# Nanobody substitutions against a DUF4890 domain-containing protein

The target is a DUF4890 domain-containing protein from Bacteroidota.

Target sequence: MRKKILLLTAFSFVFSNMSFAQNFERVVRQQKASINSIYKKKRIAQREYYKLMDEQHVIGNTIKKYKRDGYFSPEEKNKIAAKQRRAADRIRRYQRNRERY

Starting nanobody, numbered sequentially like the target: QVQLVESGGGLVQAGASLRLSCAASGSGLSFGNYVMGWYRQAPGKQRELVAAIMIKYDDTNYADSVKGRFTISRDRAKNMVYLQMNSLKPEDTAVYYCNFLVRSGGSFEDSWGQGTQVTVSS

The predicted pose of the binder on its target:
């Protein structure tokens, strides 16, 4: 009886955090697609491509870690959102100031 | 310094397949988070990306013109990168270059192979 109640509470909590995780993961996919597109169009150099893609993998791994823990605290949500905002800014900035090959 | 040796080029008919290999050797191979890739240059054209792979993540990127026909892969133990080229077209005719980029201590090191010719006849 008590195990079933705890399981249902944990299950509901996990579903709520999965919605946030899905949104963050979608942004990672969108930013990766953008980076790949601008690299193919020669808007950024190879070194900038490496930096931007490595950053996306770090963000993705952070999301996976928080998802495994089953709880996204307000601080964790803000941390991921801030990382994704900085990544977006860097994507824009590198196109203005791209390094040559 | 990383040294790169390409092989597997040749003359083939349209629709055929080729597999390019790139052997990497040298002191730079112990670095983490590196990118290897294939570029090509046709006569009178600029060098363009064909395919790249981030070795740590196996994350790949393909030019739109080769997506679905070409596959980049690697053998980490042998320090080899491969380009499987299927359904070859005359437009794929070019010198194909292997490239290696690694980040070490905030600096980048890159190397290029000497190239291997791929010629696709109609």

All structures and binding changes described here come from a computational model, and none has been measured.

## Arginine in place of Leu101, tryptophan in place of Phe108

Both substitutions fall in the binder's CDR3. Leu101 rests against target Gln46 and Arg47, and Phe108 against target Arg47, Tyr50 and Lys51. Predicted binding goes sharply down, and the starting design remains the parent sequence. The model cannot place this variant reliably. Extra charge or bulk beside a basic patch could be responsible, but the two substitutions cannot be separated here.

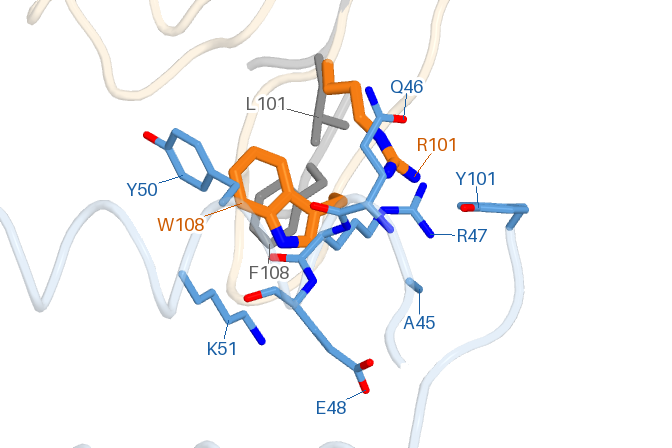
Arg101 and Trp108 overlaid on the parent pose near target Gln46, Arg47, Tyr50 and Lys51, with old side chains gray, new ones orange and target residues blue. Throughout, dashed lines are the polar contacts of just the one model drawn; the discussion ignores those that don't recur across predictions.

## Tyrosine in place of Met54, tryptophan in place of Phe108

This variant pairs the same tryptophan with a substitution in CDR2, where Met54 lies against target Tyr50, Met53 and Asp54. The computed verdict is detrimental, so neither is kept.

Tyr54 touches target Tyr50 and hydrogen-bonds to target Asp54, while Trp108 meets target Lys51 and Asp54. The pose shifts: the framework gains contacts with target Gln46 and Tyr101 but loses its hydrogen bonds to target Tyr39 and Lys42. One or both larger rings may be displacing the binder.

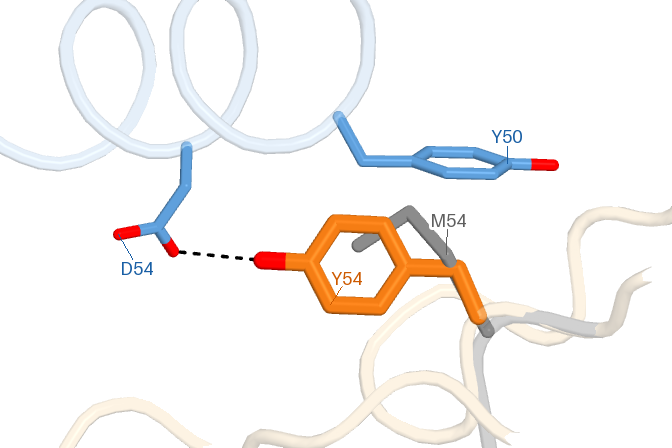
Tyrosine in place of Met54 beside target Tyr50 and Asp54, with the old binder overlaid on the new pose.

## Lysine in place of Asp110

Asp110, in the binder's CDR3, has no lasting contact with the target. In the model, lysine appears to boost binding, and this variant becomes the parent sequence. Lys110 lies against target Gln46, so its longer chain may supply packing that aspartate cannot. Simple charge attraction is an unlikely explanation, since target Arg47 nearby is also positive.

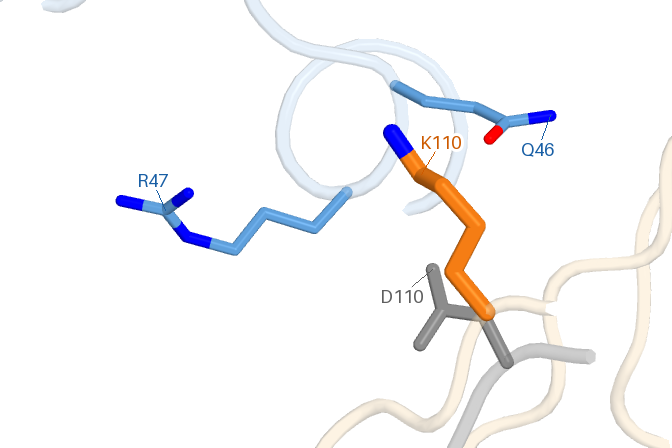
Lysine in place of Asp110, with target Gln46 and Arg47.

## Arginine in place of Leu101

Here arginine alone replaces the leucine that contacts target Gln46 and Arg47. Versus the parent sequence, the variant is predicted to bind far worse and is dropped. No dependable pose emerges, so arginine can do this damage without Trp108. It probably trades a snug nonpolar contact for a positive charge next to target Arg47.

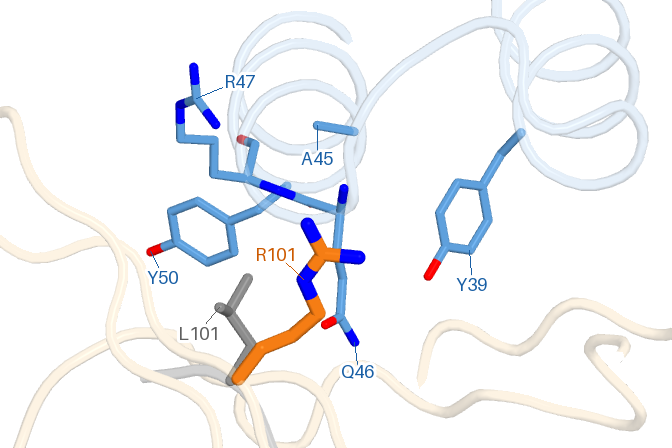
Arginine in place of Leu101, overlaid on the parent pose near target Gln46, Arg47 and Tyr50.

## Aspartate in place of Tyr57

Tyr57, in the binder's CDR2, hydrogen-bonds to target Asp54 and packs against both that residue and target His57. Aspartate pushes predicted binding steeply downward and is not retained. The complex has no reliable pose. Losing the ring and its hydroxyl likely removes both interactions, and the new carboxylate may also repel target Asp54.

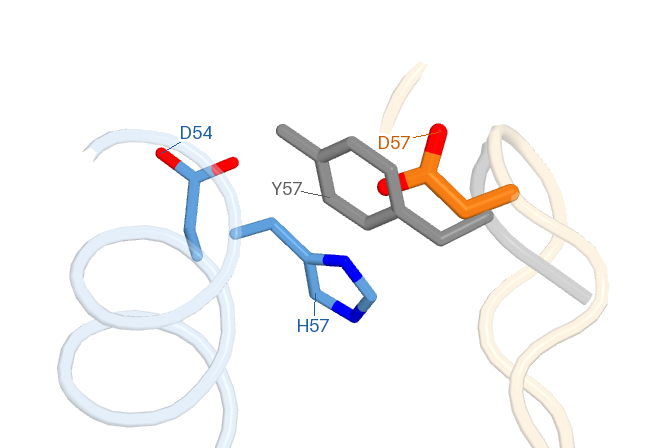
Aspartate in place of Tyr57, overlaid on the parent pose beside target Asp54 and His57.

## Arginine in place of Asp59

The binder's Asp59, also in CDR2, forms a salt bridge with target Lys32, and both touches and hydrogen-bonds to target His57. The substitution greatly reduces predicted affinity, leaving the parent sequence unchanged. The model finds no convincing placement. Reversing the charge presumably destroys the salt bridge and sets two positive groups face to face.

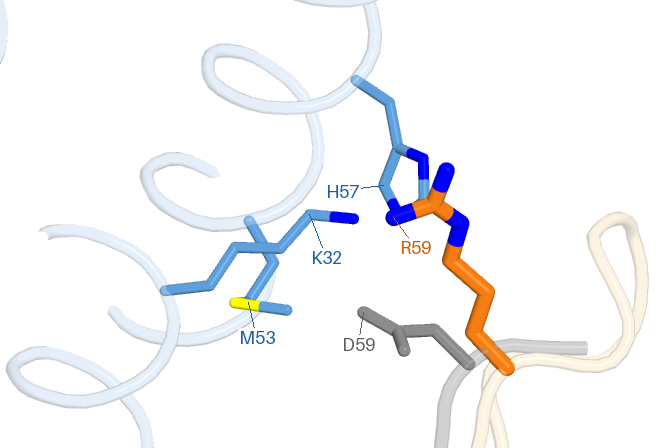
Arginine in place of Asp59, overlaid on the parent pose with target Lys32, Met53 and His57.

## Glutamate in place of Met54

In the current parent sequence, the binder's Met54 contacts target Met53 and Asp54. With glutamate, modelled binding drops sharply, so methionine stays. No pose is trustworthy. A carboxylate seems poorly suited to this spot, where it would be partly shielded from water by a methionine and close to another acid.

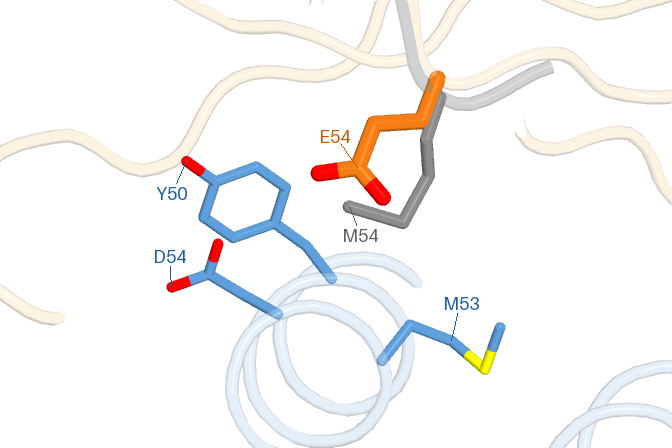
Glutamate in place of Met54, overlaid on the parent pose near target Tyr50, Met53 and Asp54.

## Asparagine in place of Leu101

Asparagine offers a polar side chain of similar size to the leucine resting on target Gln46 and Arg47. The model judges it strongly detrimental, and it is discarded. The binder's placement is again uncertain. Since a neutral amide fares as poorly as arginine, the position probably needs nonpolar surface to lie along the stems of these target side chains.

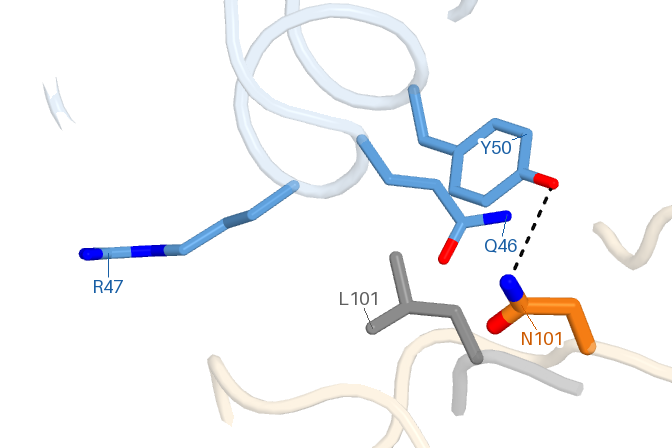
Asparagine in place of Leu101, with target Gln46, Arg47 and Tyr50.

## Valine in place of Ile55, lysine in place of Arg103

The binder's Ile55, in CDR2, makes no consistent target contact, while Arg103, in CDR3, leans on target Tyr50. According to the model, the pair appears to improve binding, and both enter the parent sequence.

Neither new residue steadily touches the target. Elsewhere, binder Met54 exchanges its contact with target Asp54 for one with Tyr49, Asn61 loses a hydrogen bond to target Asn36, and Phe108 leaves target Lys51. These contacts do not explain the gain, and neither substitution can be credited alone.

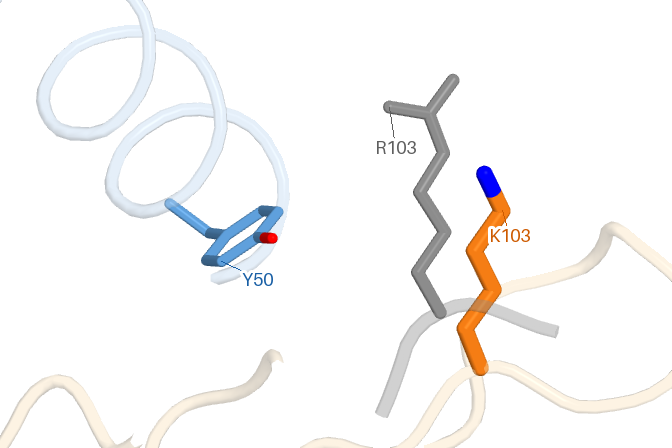
Lysine in place of Arg103, with target Tyr50.

## Leucine in place of Asn61, methionine in place of Leu101

Asn61, in the binder's CDR2, hydrogen-bonds to the backbone of target Asn36 and touches target Asn36 and Lys40. Leu101 at this stage contacts target Gln46. Compared with the parent sequence, the variant is expected to bind worse and is set aside.

Leu61 meets target Asn36, Tyr39, Lys40 and Tyr49, and Met101 reaches target Gln46 and Arg47. Binder Phe108 regains target Lys51, while Met54 loses target Tyr49. The wider packing may not repay the lost backbone hydrogen bond, although methionine could also contribute to the decline.

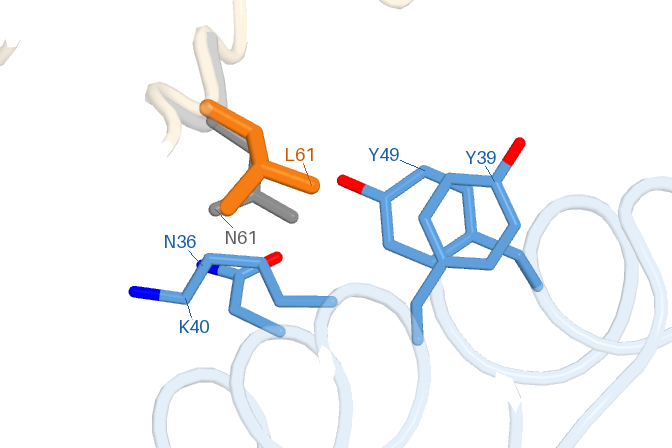
Leucine in place of Asn61, among target Asn36, Tyr39, Lys40 and Tyr49.

## Aspartate in place of Asn33, glycine in place of Asp59

Asn33, in the binder's CDR1, has no stable target contact. Asp59 retains its links to target Lys32 and His57 and now also touches target Met53. Together the substitutions drive predicted binding far downward, and neither is adopted. No credible pose results. Glycine removes the whole side chain behind those interactions, making it the likelier cause, though Asp33 is not tested alone.

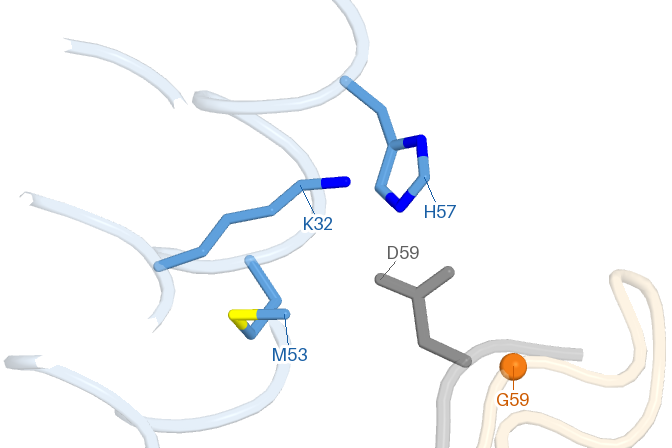
Glycine in place of Asp59, overlaid on the parent pose with target Lys32, Met53 and His57.

## Arginine in place of Asn33, asparagine in place of Asp59

This variant puts a positive charge at the binder's noncontacting position 33 and an amide in place of the acid facing target Lys32 and His57. It greatly lowers computed affinity and is not carried forward. The model cannot settle on a pose. Asparagine keeps aspartate's shape but cannot form a salt bridge, which suggests that the charge matters, although Arg33 clouds that reading.

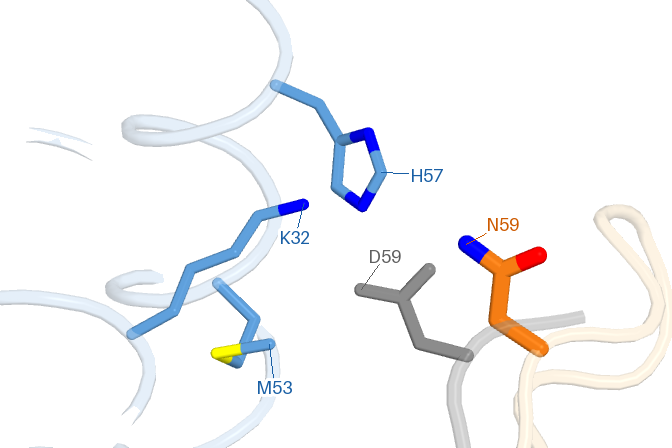
Asparagine in place of Asp59, overlaid on the parent pose with target Lys32, Met53 and His57.

## Glutamine in place of Tyr57

Glutamine replaces the binder ring that lies across target Asp54 and His57 and hydrogen-bonds to the former. Predicted binding falls a long way, so tyrosine stays. There is no reliable pose to inspect. Glutamine is uncharged and can donate hydrogen bonds, so this result and the aspartate one both point to the ring's packing and reach as the likely requirement.

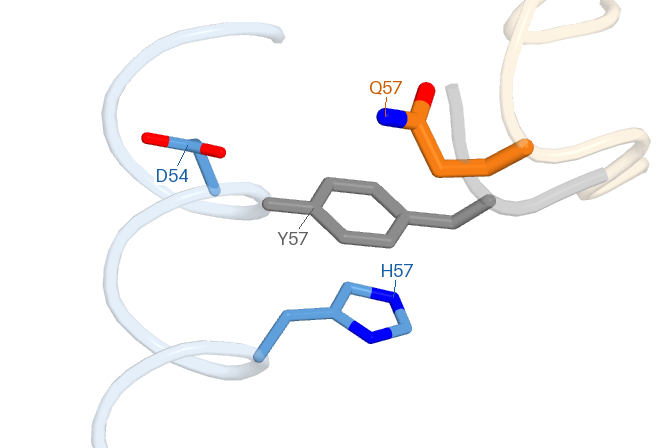
Glutamine in place of Tyr57, overlaid on the parent pose beside target Asp54 and His57.

## Leucine in place of Asp59

This substitution puts a nonpolar side chain where the binder's aspartate meets target Lys32, Met53 and His57. The computed verdict is strongly detrimental, and the parent sequence stands. The variant cannot be placed with confidence. Leucine might suit target Met53, but it can replace neither the salt bridge nor the hydrogen bond.

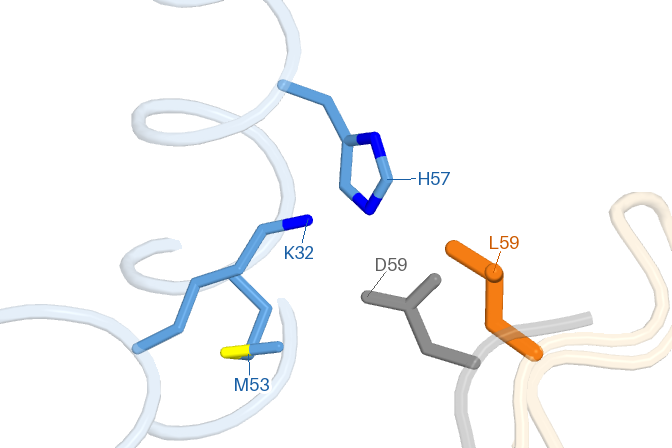
Leucine in place of Asp59, overlaid on the parent pose with target Lys32, Met53 and His57.

## Leucine in place of Asn33, glutamate in place of Asn61

Binder Asn33 has no regular target partner, whereas Asn61 touches target Asn36 and Lys40 and hydrogen-bonds to the Asn36 backbone. In the model, the pair appears to compromise binding severely, so both are dropped. No dependable pose is found. Glutamate might be expected to attract target Lys40, but it is longer and lacks asparagine's hydrogen-bond donor. That may explain the loss, though Leu33 could share responsibility.

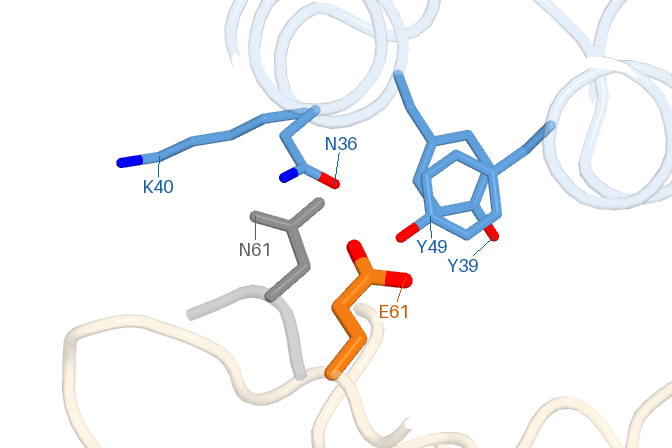
Glutamate in place of Asn61, with target Asn36, Tyr39, Lys40 and Tyr49.

## Leucine in place of Met54

The binder's Met54 now sits against target Tyr49, Tyr50 and Met53. Versus the parent sequence, the leucine variant is predicted to bind better, and it becomes the new parent. Leu54 touches the same residues, so the gain may reflect a closer fit or a less flexible side chain. Taken with the glutamate and tyrosine variants, this suggests a site that prefers a medium-sized aliphatic group.

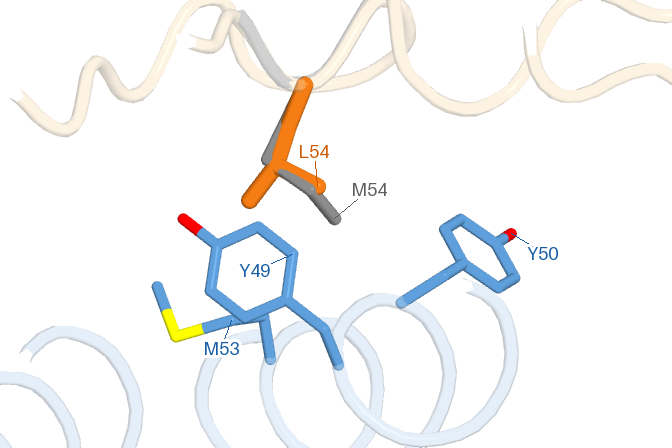
Leucine in place of Met54, against target Tyr49, Tyr50 and Met53.

## Leucine in place of Asp59, with Leu54 present

The binder's Asp59 still pairs with target Lys32, hydrogen-bonds to target His57 and touches target Met53. On this parent sequence, leucine sends modelled binding steeply downward and is rejected. Once more there is no credible pose. Leu54 evidently does not make up for the loss of the acid's polar interactions.

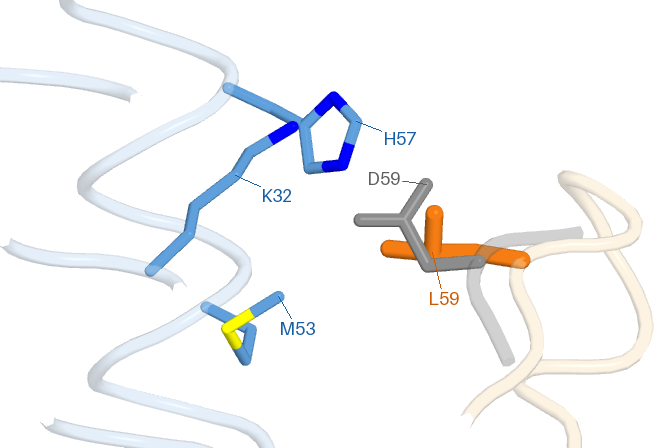
Leucine in place of Asp59, overlaid on the Leu54 parent pose with target Lys32, Met53 and His57.

## Valine in place of Glu109

Glu109, in the binder's CDR3, makes no persistent contact with the target. The substitution is roughly neutral with respect to predicted affinity, and glutamate stays. Val109 finds no steady partner either, which probably explains why such a large chemical change matters so little.

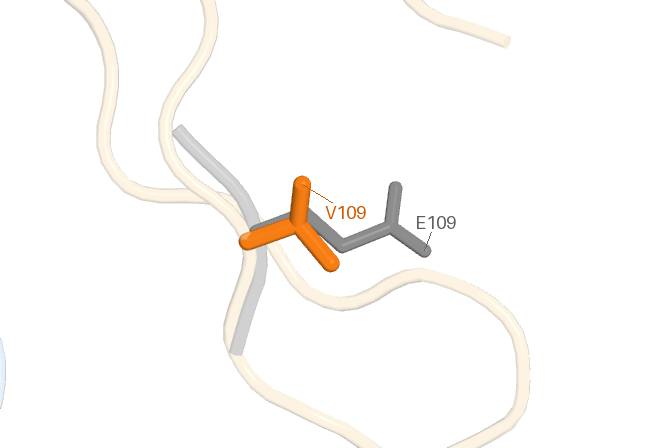
Valine in place of Glu109, with no target residue close enough to be drawn.

## Isoleucine in place of Val102

Val102 lies beside Leu101 in the binder's CDR3 but does not consistently touch the target. With isoleucine, predicted binding stays about where it was, and the parent sequence is retained. Ile102 also makes no lasting contact, so the extra methyl group likely adds nothing to the interface.

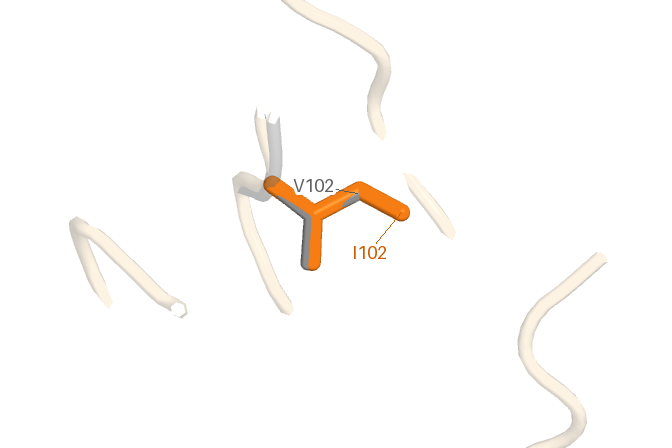
Isoleucine in place of Val102, with no target residue close enough to be drawn.

## The resulting design and what the target favors

The best design carries Leu54, Val55, Lys103 and Lys110. It is predicted to bind far better than the starting nanobody, and its interface is modelled with confidence.

Final sequence: QVQLVESGGGLVQAGASLRLSCAASGSGLSFGNYVMGWYRQAPGKQRELVAAILVKYDDTNYADSVKGRFTISRDRAKNMVYLQMNSLKPEDTAVYYCNFLVKSGGSFEKSWGQGTQVTVSS

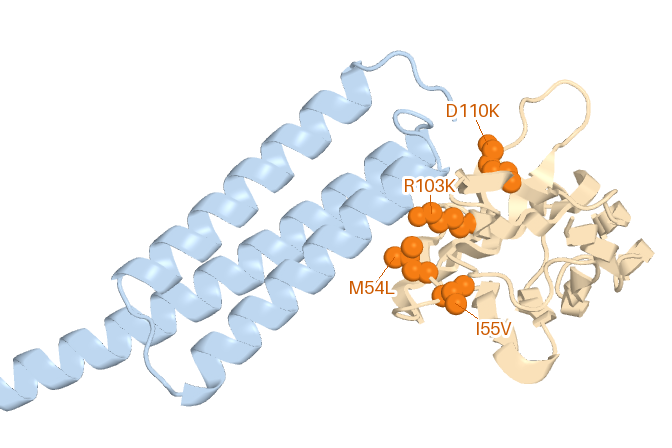
The whole final complex, with the target pale blue, the binder pale orange and side chains that differ from the start as orange spheres.

The predictions favor a binder that meets the target's mostly helical site with nonpolar packing and a few well-placed polar groups. In CDR2, they favor leucine at 54 against target Tyr49, Tyr50 and Met53, tyrosine at 57 across target Asp54 and His57, and aspartate at 59 for target Lys32 and His57. Asparagine at 61 suits the backbone of target Asn36, though its replacements were only tried in pairs.

In CDR3, the model favors leucine at 101 against target Gln46 and Arg47, and lysine over aspartate at 110 beside target Gln46. Phe108 covers target Arg47 and Tyr50, and tryptophan there was never tried alone. Positions 102 and 109 tolerate the substitutions tried, without benefit.

Other contacts in the final model were never varied. Binder Tyr34 and Val35 rest on target Tyr50, and Asn99 hydrogen-bonds to target Gln46. In the framework, Tyr39 and Leu49 meet target Tyr39, Gln46 and Arg47 hydrogen-bond to target Lys42, and Tyr62 and Asp64 engage target Lys40.

The predictions argue against removing the acid at binder position 59 or the ring at 57, and against putting charge at 54 or polar groups at 101. They also give no reason to trade an existing hydrogen bond for broader packing.